Target, a MATH domain-containing protein from Mirini: MEFLDYTWILTSKDLVESNQTLRSLSFRADTHGNLNATWFLKLYPKGHEGAEEGFCPIYLMCEETNIYPLEVSYFFTLTNRNAPENIVAKDTNVFEAGRGWGTQKLIELPRVLNPENGFLQRGRIYIKTELSYTLQKQTKWPVRPTAT

Starting antibody Fv: VH: DVQLQESGPSLVKPSQTLSLTCSVTGDSIDIDHVSWIRKFPGNRLEYMGYVLDSGKTYYNPSLKSRISITRDTSKNQYYLDLNSVTTEDTATYYCANLVGDYWGQGTLVTVSA VL: DIVLTQSPATLSVTPGNSVSLSCRASQSVRSGLHWYQQKSHESPRLLIKAASQSVSGIPSRFSGSGSGTDFTLSINSVETEDFGMYFCQQPSSPPRTFGGGTKLEIK

The site spans target strands carrying Phe40, Lys42, Tyr59, Glu63, Glu64 and Arg99, and loops carrying Arg23, Tyr44, Tyr68 and Pro69. Numbering is sequential along each chain, not by an antibody scheme. Every structure and binding outcome here is computed, and none is measured. Each variant is built on the running best and compared with it.

Q: Is predicted binding increased, decreased or unchanged by heavy-chain D53F with light-chain S31R?

A: Increased, and both edits carry forward. In CDR-H2, Phe53 gives up aspartate's salt bridge to target Arg23 and lies against Arg23 and Phe40, plausible partners for an aromatic ring. Light-chain Arg31 only grazes target Tyr68 and Pro69, while heavy-chain Asp27 gains a hydrogen bond to target Tyr44. Neither edit can be credited alone.

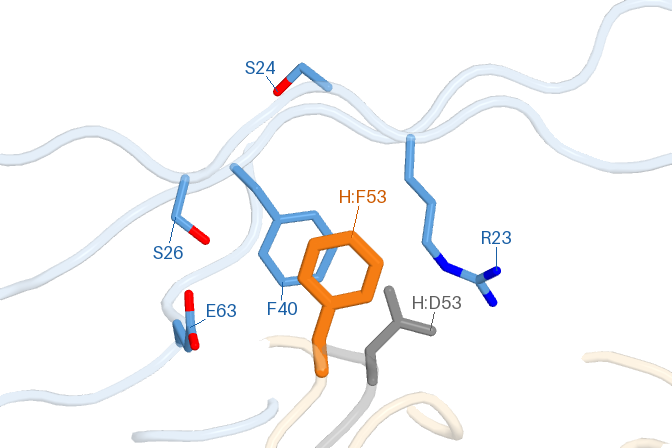
Heavy-chain D53F near target Arg23, Phe40 and Glu63, with the old side chain gray, the new one orange and target residues blue. Here and below, any dashes link polar atoms that lie close in one sampled model; the discussion ignores those that don't recur across predictions.

Q: After heavy-chain D27M/I29H, is the target predicted to be bound more or less avidly?

A: Less avidly, it seems. In CDR-H1, Met27 still touches target Tyr44 but loses aspartate's hydrogen bond to it and salt bridge to Lys42. His29 adds contacts with target Met61 and Gly100 but loses backbone bonds to Lys42 and Tyr44. The lost polar links may outweigh the gains.

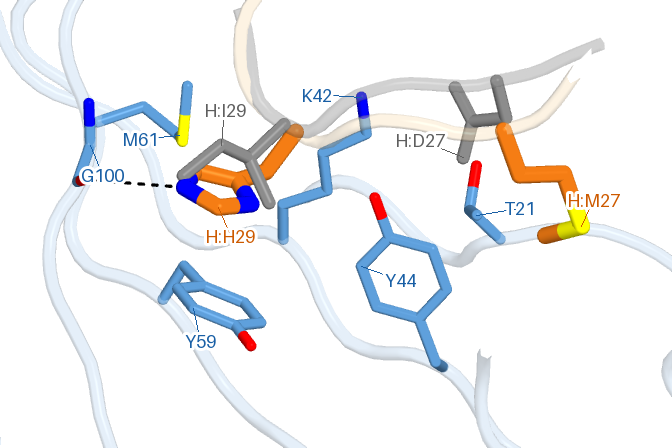
Heavy-chain D27M/I29H near target Lys42, Tyr44, Tyr59 and Met61.

Q: Does modelled binding survive heavy-chain H33A intact?

A: Yes, and it improves, so Ala33 stays. Histidine touched target Glu63 and Gly98 and hydrogen-bonded to the Glu63 backbone, whereas alanine makes no lasting contact. Heavy-chain Phe53 now reaches Glu63, so removing bulk may let CDR-H2 settle.

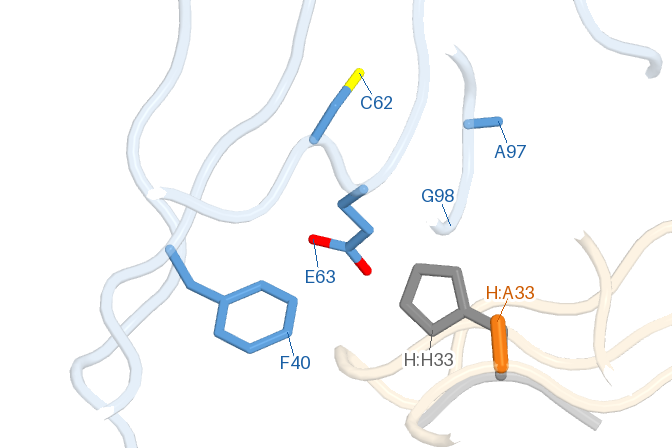
Heavy-chain H33A near target Glu63 and Gly98.

Q: How would you classify the predicted effect of heavy-chain L52H/F53M on binding?

A: Greatly decreased, with no reliable placement on the target. Leu52 rested against target Glu63 and Glu64, and Phe53 against Arg23, Phe40 and Glu63. Flexible methionine may replace the flat ring poorly, or histidine may fit badly.

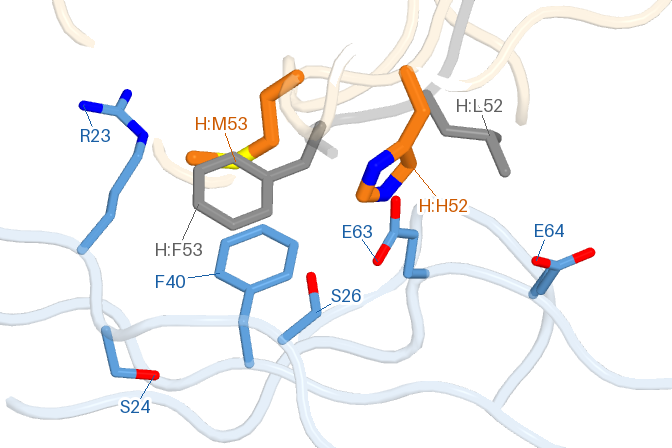
Heavy-chain L52H/F53M, laid onto the earlier design's pose, near target Arg23, Phe40, Glu63 and Glu64.

Q: With heavy-chain I29V/Y58H, should we expect more or less avid binding?

A: More avid, it seems, and both edits join the running best. Val29 keeps isoleucine's backbone bond to target Lys42 and its packing on Tyr59, Met61 and Gly100. His58, like tyrosine, hydrogen-bonds to target Glu64, which heavy-chain Lys56 now also leans on. Such similar contacts do not explain the gain.

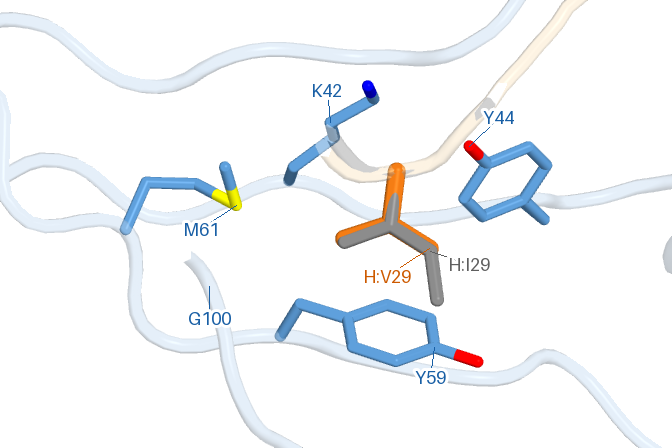
Heavy-chain I29V near target Lys42, Tyr59, Met61 and Gly100.

Q: Does predicted binding come through heavy-chain D30Y with light-chain S92W intact?

A: No, it weakens sharply, and no convincing complex emerges. Heavy-chain Asp30 formed a salt bridge with target Arg99 and a hydrogen bond to the Gly100 backbone, while light-chain Ser92 only brushed target Tyr68. Losing the charge is a likely cause, though tryptophan's bulk could contribute.

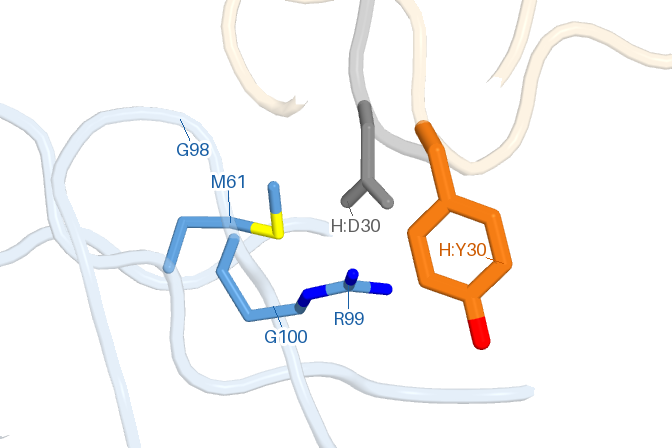
Heavy-chain D30Y near target Arg99 and Gly100.

Q: Does heavy-chain F53Y increase computed binding, decrease it or leave it unchanged?

A: Essentially unchanged, so Phe53 remains. Tyrosine keeps the ring against target Arg23 and Phe40, touches Glu63 and hydrogen-bonds to the Ser24 backbone. The hydroxyl's new bond may merely repay the cost of leaving water.

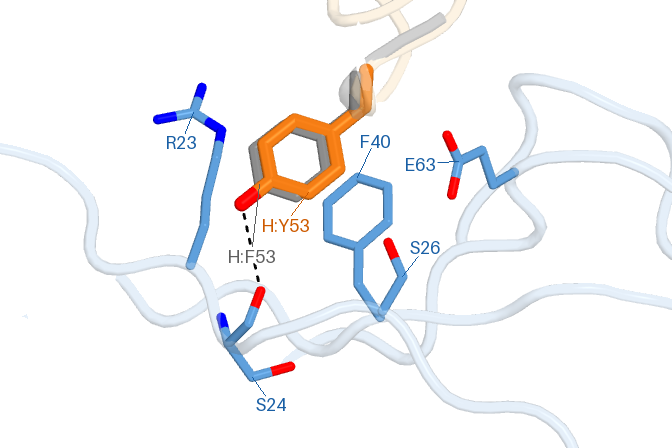
Heavy-chain F53Y near target Arg23, Ser24 and Phe40.

Q: After heavy-chain F53D/V99A, does the modelled antibody bind more or less avidly?

A: Much less avidly, it seems. Asp53 restores the salt bridge to target Arg23 but removes the ring. In CDR-H3, valine touched target Glu96, Gly98 and Arg99, while alanine retains only Glu96. The antibody shifts, and heavy-chain Asp27 and Val29 lose their hydrogen bonds to target Tyr44 and Lys42, respectively. Either edit could contribute.

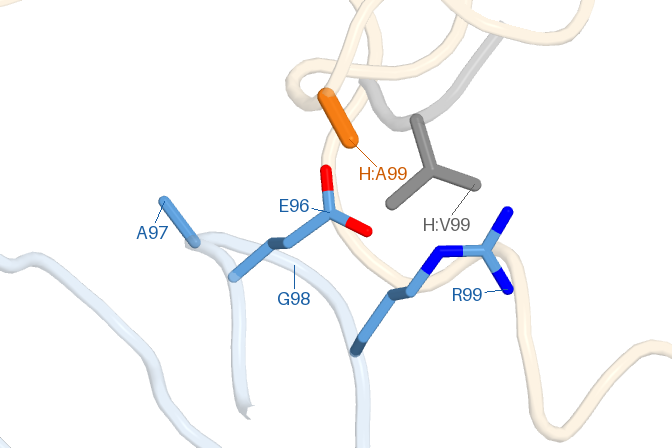
Heavy-chain V99A near target Glu96, Gly98 and Arg99.

Q: Is binding predicted to survive heavy-chain D27Y/D32W intact?

A: No, it weakens greatly. Trp32 trades salt bridges with target Arg23 and Lys42 for packing on Phe40 and Met61. Tyr27 touches target Tyr44 and His48 but loses the Tyr44 hydrogen bond. The antibody moves, breaking heavy-chain Val29's backbone bond to target Lys42. Aromatic packing appears a poor substitute for these polar links.

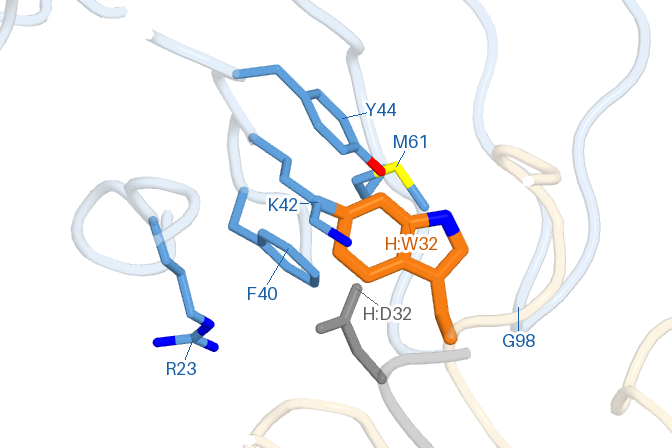
Heavy-chain D32W near target Arg23, Phe40, Lys42 and Met61.

Q: Classify predicted binding after heavy-chain S54T: increased, decreased or unchanged?

A: Sharply decreased, with no dependable binding arrangement. Ser54 hydrogen-bonded to target Glu63 through both backbone and side chain. Threonine retains a hydroxyl, so its extra methyl group probably crowds the spot or disturbs the CDR-H2 turn.

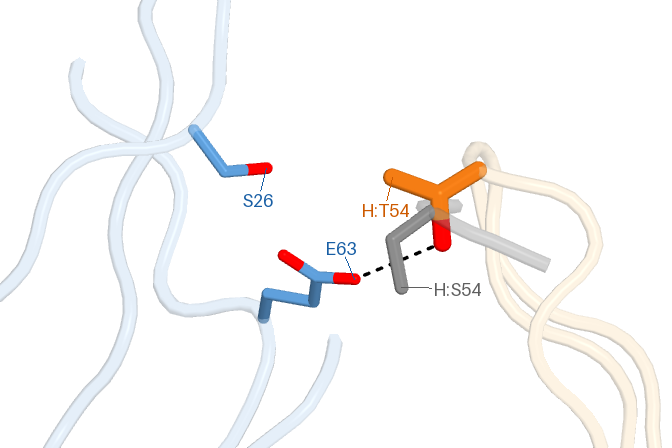
Heavy-chain S54T near target Ser26 and Glu63.

Q: Is binding expected to be more or less avid after heavy-chain V29Y with light-chain P91D?

A: Far less avid, it seems, and the antibody's position becomes uncertain. Heavy-chain Val29 nestled against target Tyr59, Met61 and Gly100, where tyrosine may be too large. Light-chain Pro91, in CDR-L3, lay on target Tyr68, a nonpolar contact that aspartate would presumably serve poorly.

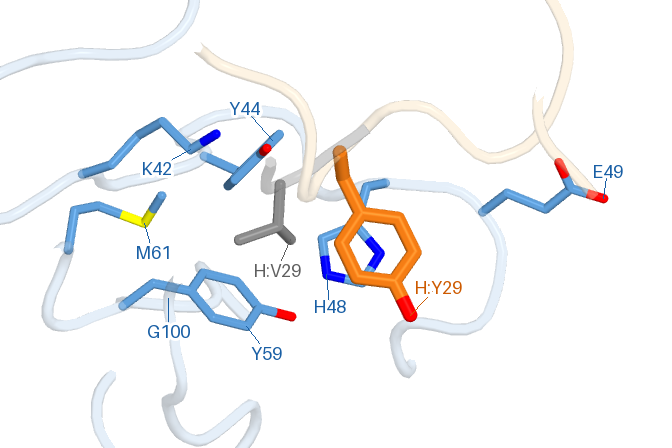
Heavy-chain V29Y near target Tyr59, Met61 and Gly100.

Q: Does computed binding stay intact with heavy-chain D27Y/V29Q?

A: No, it weakens substantially. Tyr27 has no stable target contact to replace aspartate's bond to Tyr44. Gln29 keeps the backbone bond to target Lys42 but loses the packing on Tyr59, Met61 and Gly100, suggesting that this patch prefers a compact nonpolar group.

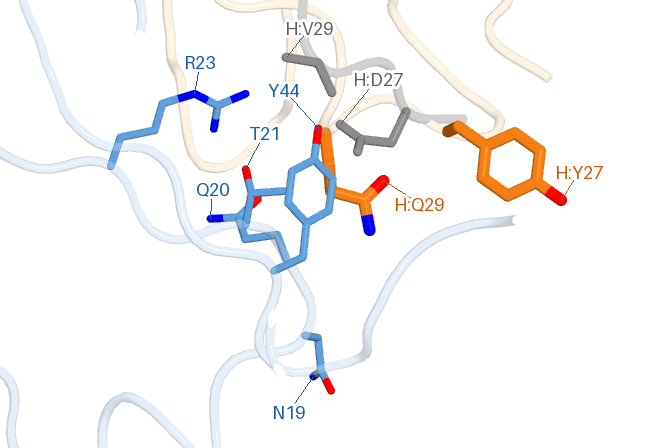
Heavy-chain D27Y/V29Q, with the old binder laid onto the new pose, near target Thr21, Arg23 and Tyr44.

Q: Do heavy-chain D30L/D32Y increase, decrease or preserve predicted binding?

A: They decrease it greatly, leaving no credible docking. Asp30 paired with target Arg99, and Asp32 with Arg23 and Lys42. Neutral replacements cannot form those salt bridges, which probably help position CDR-H1.

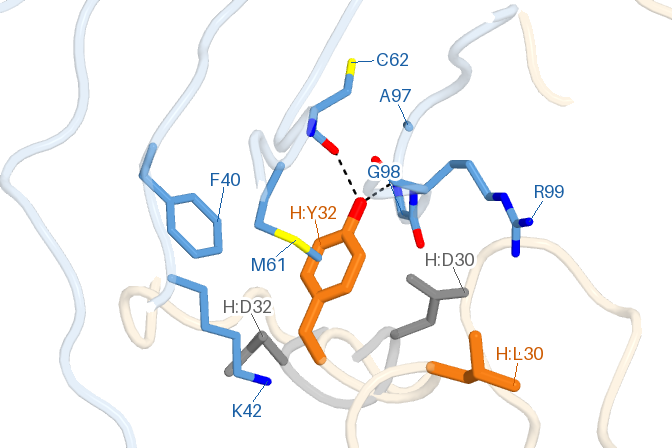
Heavy-chain D30L/D32Y near target Phe40, Lys42 and Arg99.

Q: After heavy-chain D27A with light-chain Q53L, is the target bound more or less avidly in the model?

A: Less avidly, it seems. Heavy-chain Ala27 loses the hydrogen bond and packing with target Tyr44, and light-chain Leu53 loses glutamine's faint touch on target Val94. Elsewhere, light-chain Lys49 gains a salt bridge to target Glu96, but heavy-chain Arg71 nears the like-charged target Arg23. Losing Asp27 is a plausible cause, though it is not isolated.

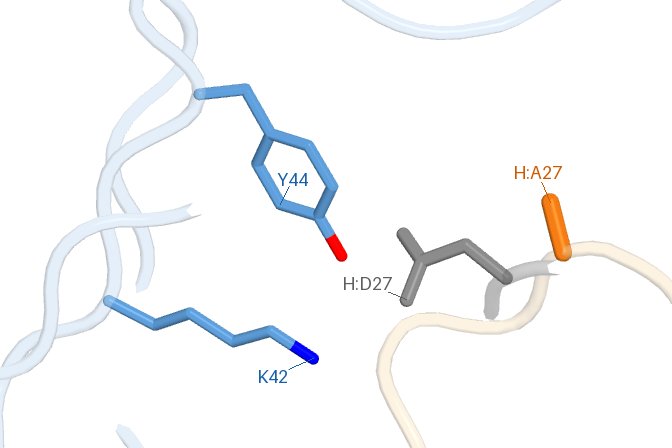
Heavy-chain D27A near target Lys42 and Tyr44.

Q: Does predicted binding survive heavy-chain L52N/V99A intact?

A: Yes, and it improves, so both edits are kept. Asn52 replaces leucine's packing on target Glu63 and Glu64 with a hydrogen bond to Glu64, which heavy-chain Tyr50 now also bonds to. Ala99 only skims target Glu96 through Arg99, and heavy-chain Asp32 loses its salt bridge to target Arg23. A polar partner plausibly suits Glu64, though neither edit is tested alone. V99A is evidently tolerable here, which casts suspicion on F53D in the earlier pairing.

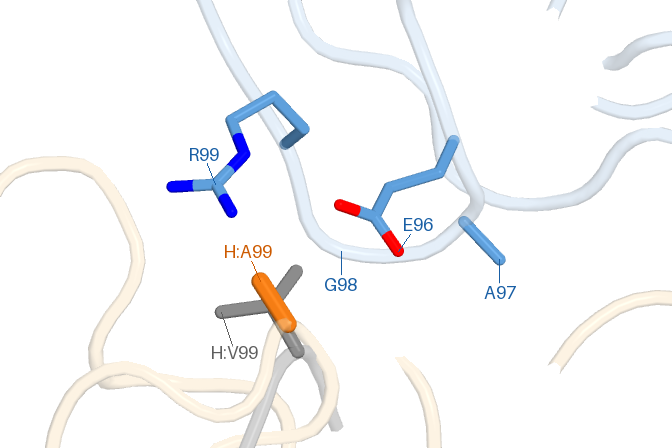
Heavy-chain V99A near target Glu96, Ala97, Gly98 and Arg99.

Q: Which design is best overall?

A: The one carrying heavy-chain I29V/H33A/L52N/D53F/Y58H/V99A and light-chain S31R. It is predicted to bind far better than the start, with a confidently modelled interface.

Its sequence: VH: DVQLQESGPSLVKPSQTLSLTCSVTGDSVDIDAVSWIRKFPGNRLEYMGYVNFSGKTHYNPSLKSRISITRDTSKNQYYLDLNSVTTEDTATYYCANLAGDYWGQGTLVTVSA VL: DIVLTQSPATLSVTPGNSVSLSCRASQSVRRGLHWYQQKSHESPRLLIKAASQSVSGIPSRFSGSGSGTDFTLSINSVETEDFGMYFCQQPSSPPRTFGGGTKLEIK

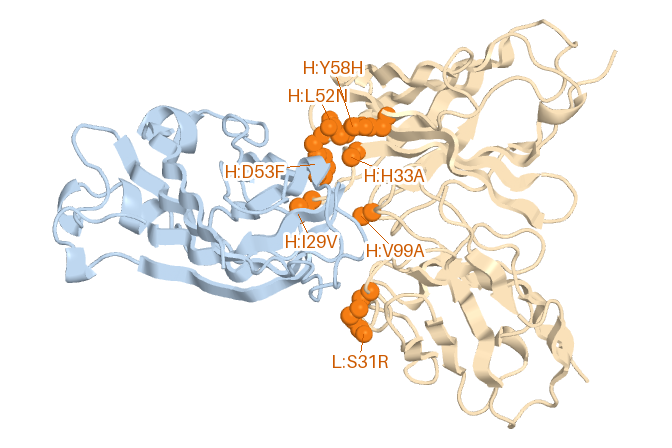
The whole final complex, with the target pale blue, the binder pale orange and side chains that differ from the start as orange spheres.

Q: What does this target want from a binder?

A: In CDR-H1, the predictions favor heavy-chain aspartates at 27, 30 and 32, facing target Tyr44, Arg99 and Lys42, respectively. They also favor a compact nonpolar residue at 29, against target Tyr59 and Met61, and little bulk at 33.

In CDR-H2, they favor phenylalanine or tyrosine at 53 against target Phe40, serine at 54 beside Glu63, and hydrogen-bonding side chains at 50, 52 and 58 around Glu64. Heavy-chain Asp101 also pairs with target Arg99, while light-chain Arg31, His34, Ala50 and Pro91 cover target Tyr68 and Pro69, though their separate contributions are untested.

The predictions argue against replacing the CDR-H1 aspartates with neutral residues, putting large or polar groups at heavy-chain 29, removing the ring at 53, or adding even a methyl branch at 54. Apart from the results for H33A, F53Y and S54T, these preferences rest on paired edits and modelled contacts, so they are less certain.